Biochemist: The target is SsgA, a sporulation protein from Streptomyces, possibly just one domain of it. Its sequence is: MTAIITSNVHMLLESGRHRDPVLTRLEYRSDRPYEVTASFRHAGRAAVSWTFARELLLDGLSAFTGDGDVSVWVLNHDSGHRVYLSLFSRSGLCLLSARAADIAAWCRETTELVPVGSEHEHYDIDAELRAILR

The starting design is an 83-residue helical minibinder: MSFKRVFEEMEKTFDESKNEEDRFFIIMMFALVAAVQNERATEEDVREFRKEVEEDEDLSEEVKKFLAEKLNFLLEELSRREQ

Predicted structure:
Amino acid sequence: MTAIITSNVHMLLESGRHRDPVLTRLEYRSDRPYEVTASFRHAGRAAVSWTFARELLLDGLSAFTGDGDVSVWVLNHDSGHRVYLSLFSRSGLCLLSARAADIAAWCRETTELVPVGSEHEHYDIDAELRAILR
Amino acid sequence: MSFKRVFEEMEKTFDESKNEEDRFFIIMMFALVAAVQNERATEEDVREFRKEVEEDEDLSEEVKKFLAEKLNFLLEELSRREQ
């Protein structure tokens, strides 16, 4: 049985000294237990989606973590910790930030659904479901 | 010097800073270091940021010195990767 956890998170696009709001939807699926998808909507444009390892986000909450085109780190601002997400696209570097509490809360939901280290157990369930939905 | 140590030192410097300009440049430095580590930044990108650091009038001297040191590390790393 596939479970899907979503959250809408307010992020900021860090463009030089300017910060623009970006509405972000985070999605985790139990039938794809190793990955997360973030969909970013900025300035009324069509959403842009990025899929990357859940481990990258989980580890990035503790220390700078980077893999391929995605990097994650946390800095402690006066108003609280913020998670930074850097994305390397064809258009160049995109830097986003969010309240670390919001990201951490969603991450906890994903690990309560599929604990770290148990991801492989969910592939057999997903394979059966995928065969039905073809 | 390693990328892990660079990130750790940048975090410490950020935590200790009370100057808004210092904090802004450290955030941008994180992004630049990440770009170098992921092989997405060029020597030109690093030199352009170094120029911004050198020309900034509101950065503290301590952070200017810190950033200059890390930018030199990045330039050395990029030079090592090129022929």

What is the site like?

Structural biologist: The target offers a hydrophobic patch, including Phe64, Trp73, Leu75 and Phe88, bordered by loops bearing Arg17 and Asp69. Structures and binding changes here come from computer predictions, not laboratory measurements. Changed residues are always the binder's, and the partners they touch are the target's.

Biochemist: What do Val6Ala, Ile27Val and Phe30Met do? Val6 has no lasting contact, Ile27 meets Tyr84, and Phe30 rests on Trp73 and Leu75.

Structural biologist: This variant underperforms the start in silico. Val27 and Met30 keep the same partners, so the contacts don't explain why.

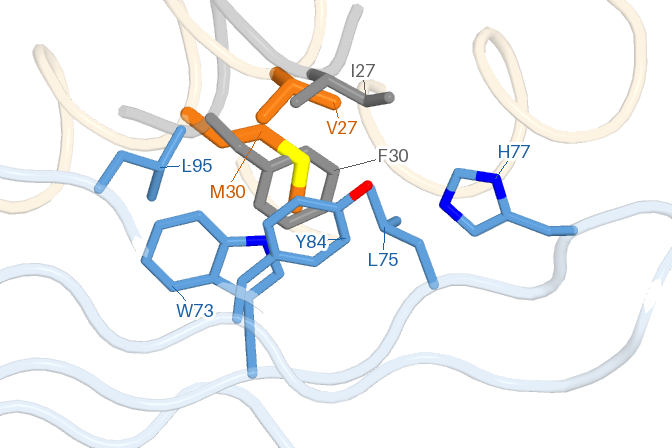
Ile27Val and Phe30Met near Trp73, Leu75 and Tyr84, with old side chains gray, new ones orange and target residues blue. Throughout, dashed lines are the polar contacts of just the one model drawn; the text goes by what most predictions agree on, which may be fewer bonds.

Biochemist: And Phe14Thr, Glu21Phe and Phe24Trp? Phe14 covers Leu75 and His77, Glu21 forms a salt bridge with Arg17, and Phe24 lies against Gly16 and Arg17.

Structural biologist: The modelled interface deteriorates sharply. Thr14 hardly reaches its partners, Phe21 touches Arg17 without pairing its charge, and Trp24 shifts toward Ser15. Lost packing and the lost salt bridge may both matter.

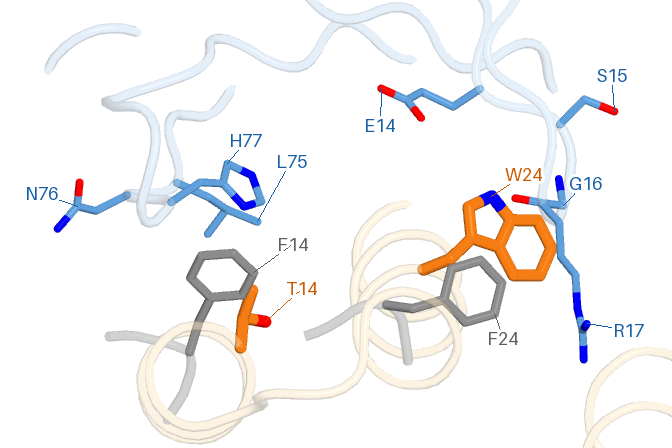
Phe24Trp and Phe14Thr with the target's Gly16, Arg17, Leu75 and His77.

Biochemist: What about Glu11Gln, Arg23Lys and Ala34Asp? Glu11 grazes Val74 and Leu75, Arg23 pairs with Asp78, and Ala34 sits against Phe64.

Structural biologist: The calculation strongly disfavors them. Gln11 and Lys23 preserve their contacts. Asp34 hydrogen-bonds to Ser71 and Ser86, but that probably cannot repay stripping water from a charge beside Phe64.

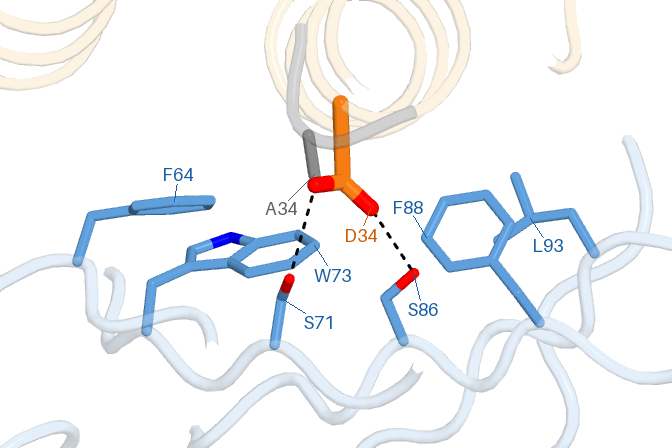
Ala34Asp among the target's Phe64, Ser71 and Ser86.

Biochemist: Take Glu21Lys, Phe24His and Ala31Asp. The first two positions engage Arg17, while Ala31 skims Trp73, Leu93 and Leu95.

Structural biologist: They are expected to reduce affinity greatly. Lys21 and His24 lose contact, and the binder's Asp56 also releases Arg17. Asp31 bonds to Ser86 but presses a charge against Trp73 and Leu95, probably another cost.

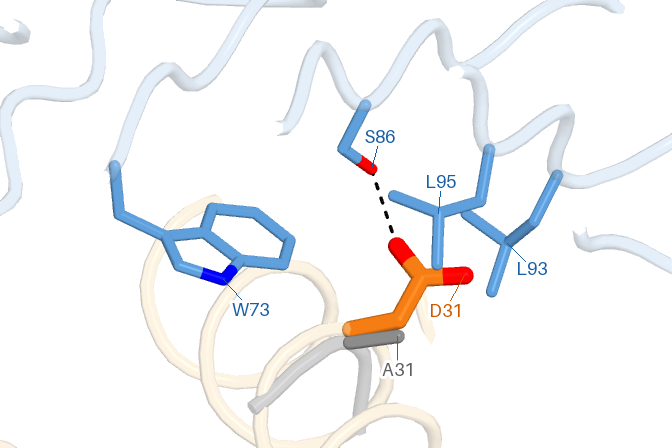
Ala31Asp beside the target's Trp73, Ser86 and Leu95.

Biochemist: How about Glu11Thr, Phe14His and Asn38Gln? Glu11 brushes Leu75, Phe14 covers it and His77, and Asn38 bonds to Ser71 and touches Phe88.

Structural biologist: The modelled interface improves, making this the working design. Thr11 settles on Leu75, His14 keeps both partners, and the longer Gln38 reaches Gly68's backbone. The binder's Asp15 now bonds to Asn76's backbone. These additions may help, though no single change can be credited.

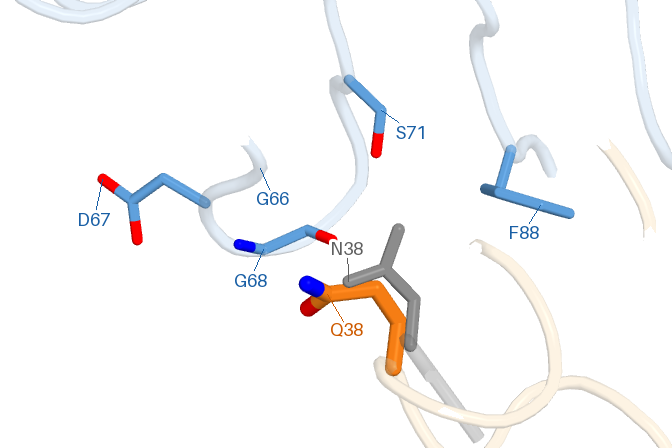
Asn38Gln near the target's Gly68, Ser71 and Phe88.

Biochemist: From there, Phe7Gln, Phe30Tyr and Arg40Trp? Both phenylalanines touch Phe64, Phe30 also meets Trp73 and Leu75, and Arg40 pairs with Asp69 beside Phe88.

Structural biologist: The modelled interaction gets weaker. All three keep their neighbors, but tryptophan cannot form the salt bridge, a plausible cause.

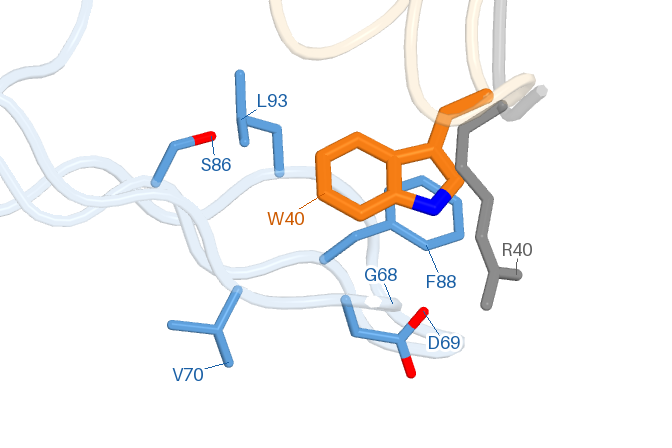
Arg40Trp by the target's Asp69 and Phe88.

Biochemist: What of Thr11Ile, Glu21Met and Phe30Leu? Thr11 contacts Leu75, Glu21 pairs with Arg17, and Phe30 spans Phe64, Trp73 and Leu75.

Structural biologist: This variant badly underperforms in silico. Ile11 stays on Leu75, Leu30 loses Phe64, and Met21 only grazes Arg17. I suspect the missing charge pair contributes.

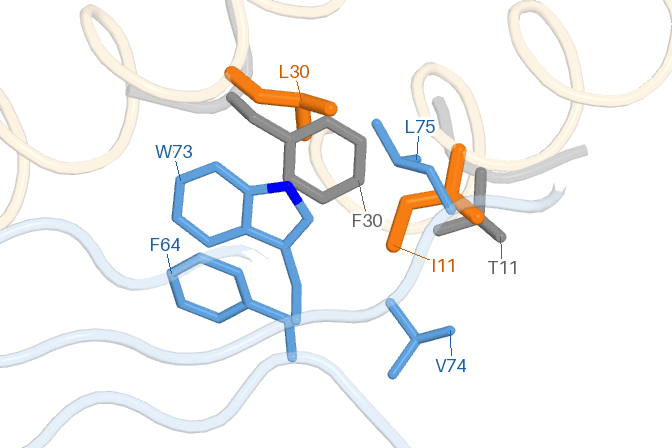
Phe30Leu and Thr11Ile near the target's Phe64, Trp73 and Leu75.

Biochemist: And Phe7Tyr, Glu21Arg and Arg40His? Those positions meet Phe64, Arg17 and Asp69, respectively.

Structural biologist: The calculation disfavors the combination. Tyr7 retains Phe64, but Arg21 disengages, as like charges might. His40 hydrogen-bonds to Gly68 and Asp69, perhaps a poor substitute for a salt bridge. The binder's Arg23 also loses Asp78.

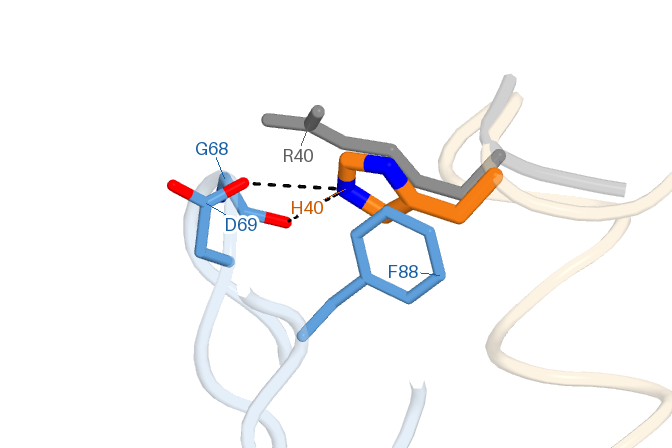
Arg40His with the target's Gly68, Asp69 and Phe88.

Biochemist: Consider His14Phe, Arg23Gln and Phe24Tyr. His14 lies on Leu75 and His77, Arg23 pairs with Asp78, and Phe24 meets Gly16 and Arg17.

Structural biologist: Predicted affinity is about the same, so the working design stays. Both new rings keep those partners, while Gln23 loses Asp78 and the binder's Asp15 releases Asn76. Those polar links seem dispensable here.

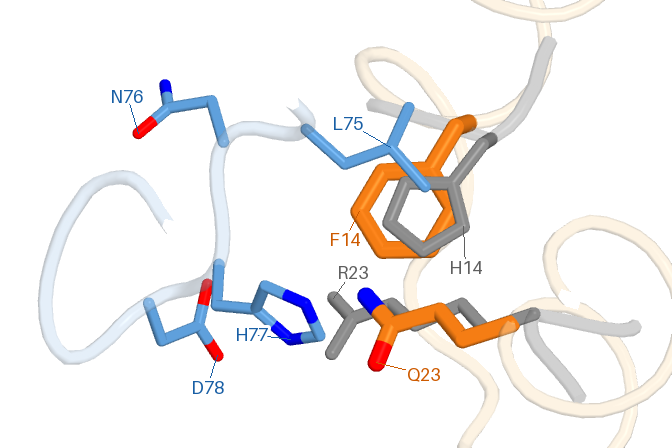
His14Phe and Arg23Gln near the target's Leu75, His77 and Asp78.

Biochemist: What happens with Phe30Met, Ala34Gly and Asn72Asp? Phe30 spans Phe64, Trp73 and Leu75, Ala34 touches Phe64, and Asn72 has no regular partner.

Structural biologist: The modelled interaction gets stronger, and this becomes the working design. Met30 keeps Trp73 and Leu75, Gly34 scarcely touches Phe64, and Asp72 stays clear. The binder's Ile27 gains Leu75, while Gln38 gains Gly66 and a bond to Val70's backbone. Less bulk may let the helix settle closer. Met30 also appeared in a weaker variant, so context seems to matter.

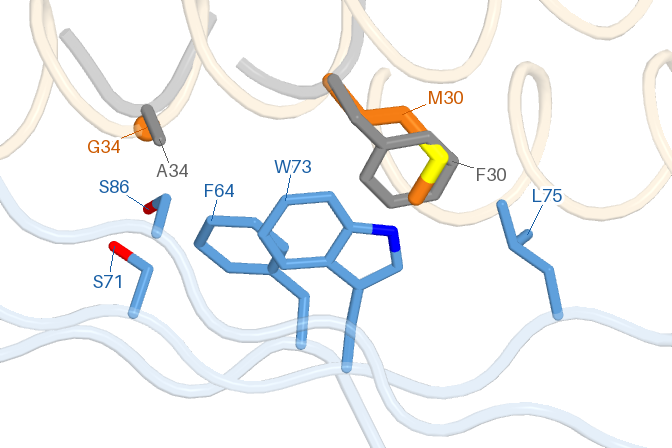
Phe30Met and Ala34Gly near the target's Phe64, Trp73 and Leu75.

Biochemist: And Leu32Ile, Thr42Ser and Leu71Met, where none of the old residues holds a contact?

Structural biologist: The modelled interface is essentially as good, and nothing carries forward. The replacements also stay off the target, which probably explains their neutrality.

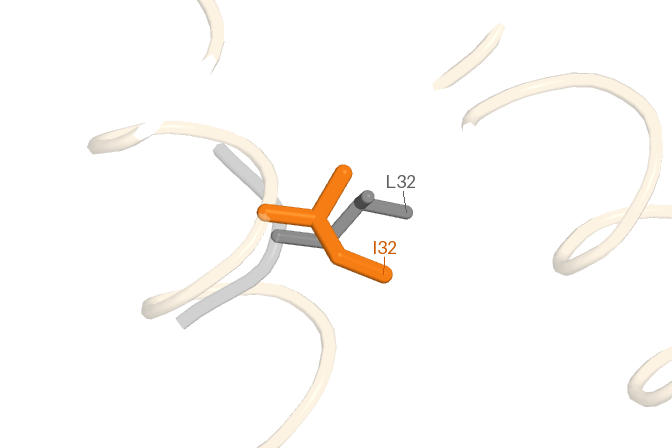
Leu32Ile, with no target residue close enough to draw.

Biochemist: How do Thr11Met, Glu20Tyr and Gln37Lys fare? Thr11 rests on Leu75, Glu20 has no stable partner, and Gln37 brushes Phe64.

Structural biologist: They are expected to reduce affinity. Met11 keeps Leu75, while Tyr20 and Lys37 merely graze Arg19 and Gly66. The contacts offer no clear reason.

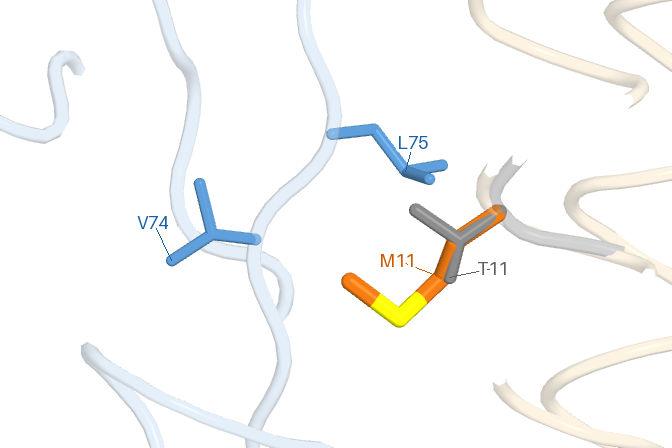
Thr11Met beside the target's Val74 and Leu75.

Biochemist: What about Phe7Gln, Gln38Leu and Arg40Glu? Phe7 meets Phe64, Gln38 bonds to Gly68, Val70 and Ser71, and Arg40 pairs with Asp69.

Structural biologist: The modelled interface deteriorates. Gln7 stays on Phe64, but Leu38 lies against Gly66 and Asp67 without those hydrogen bonds, and Glu40 puts acid beside acid. Both plausibly hurt.

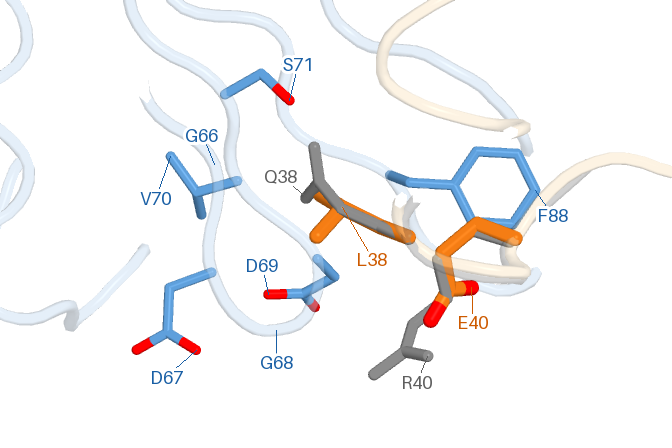
Gln38Leu and Arg40Glu near the target's Gly68, Asp69, Val70 and Ser71.

Biochemist: And Glu20Asp, Gly34Leu and Arg40His? Glu20 is unengaged, Gly34 skims Phe64, and Arg40 contacts Gly68, Asp69 and Phe88.

Structural biologist: The modelled interaction becomes far weaker. Asp20 approaches the like-charged Asp78, and His40 retains only Phe88. Leu34 meets Phe64, Trp73 and Phe88, yet the binder's Gln38 loses Val70 and Ser71, suggesting the added bulk props the helix away.

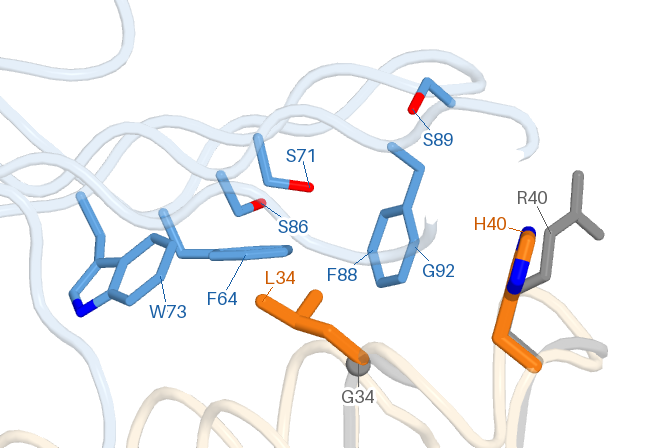
Arg40His and Gly34Leu near the target's Phe64, Trp73 and Phe88, with the old binder laid onto the new pose.

Biochemist: Take Phe7Tyr, Phe25Asp and Ala31Gly. Phe7 rests on Phe64, Phe25 brushes Arg17, and Ala31 lightly touches Trp73 and Leu93.

Structural biologist: The calculation has no real preference, so the working design stands. Tyr7 keeps Phe64, Asp25 makes no contact, and Gly31 touches only lightly. Little seems to depend on what was removed.

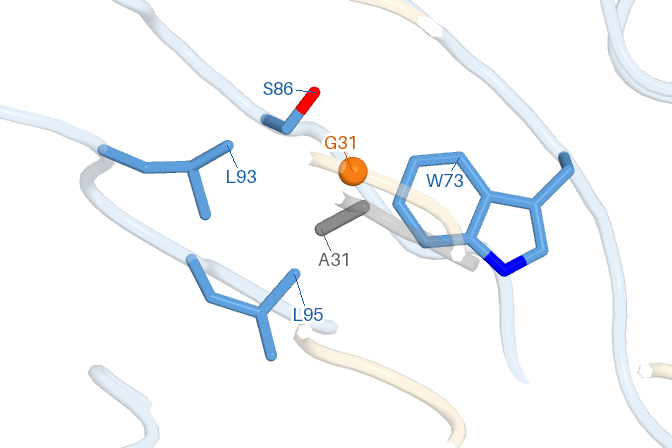
Ala31Gly by the target's Trp73, Ser86 and Leu93.

Biochemist: What of His14Gln, Asp15Val and Glu20Asp? His14 covers Leu75 and His77, Asp15 bonds to Asn76's backbone, and Glu20 is free.

Structural biologist: A large drop in affinity is predicted. Gln14 just grazes Asn76, Val15 disengages, and Asp20 brushes Arg17. The binder's Thr11 and Ile27 both lose Leu75. Since the Asn76 bond was lost harmlessly before, the missing ring is the likelier culprit.

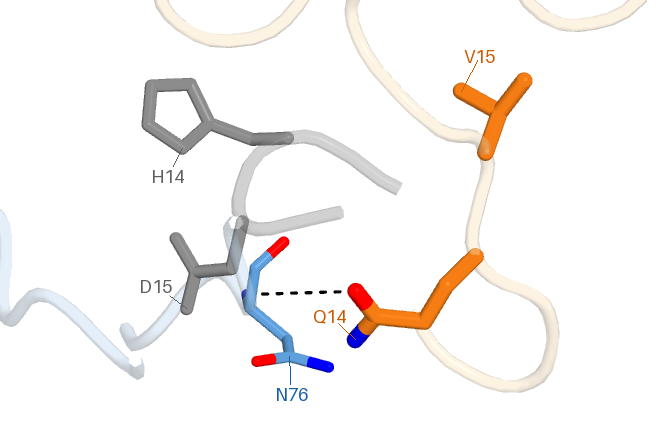
His14Gln and Asp15Val near the target's Asn76, with the old binder laid onto the new pose.

Biochemist: Which design is best overall?

Structural biologist: The one carrying Glu11Thr, Phe14His, Phe30Met, Ala34Gly, Asn38Gln and Asn72Asp. It outperforms the start in silico, with a confidently predicted interface: MSFKRVFEEMTKTHDESKNEEDRFFIIMMMALVGAVQQERATEEDVREFRKEVEEDEDLSEEVKKFLAEKLDFLLEELSRREQ

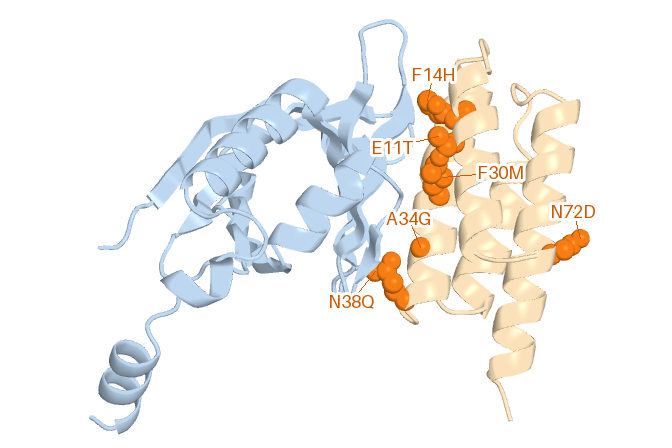
The final complex, with the target pale blue, the binder pale orange and side chains differing from the start as orange spheres.

Biochemist: So what does this target want?

Structural biologist: Changes always came in threes, so individual roles are inferred. The predictions favor covering the hydrophobic patch with binder Phe7, Thr11, Ile27 and Met30, plus a ring, histidine or phenylalanine, at 14. Positions 31 and 34 do best small and uncharged.

Around the edges, they favor Glu21 and an aromatic residue at 24 against the target's Arg17, Gln38 for hydrogen bonds to its Gly68, Val70 and Ser71, and Arg40 opposite its Asp69. Every variant replacing Glu21 or Arg40 fares worse in the calculation. The things to avoid are breaking those salt bridges, burying an acid at 31 or 34, and crowding 34 with a bulky side chain.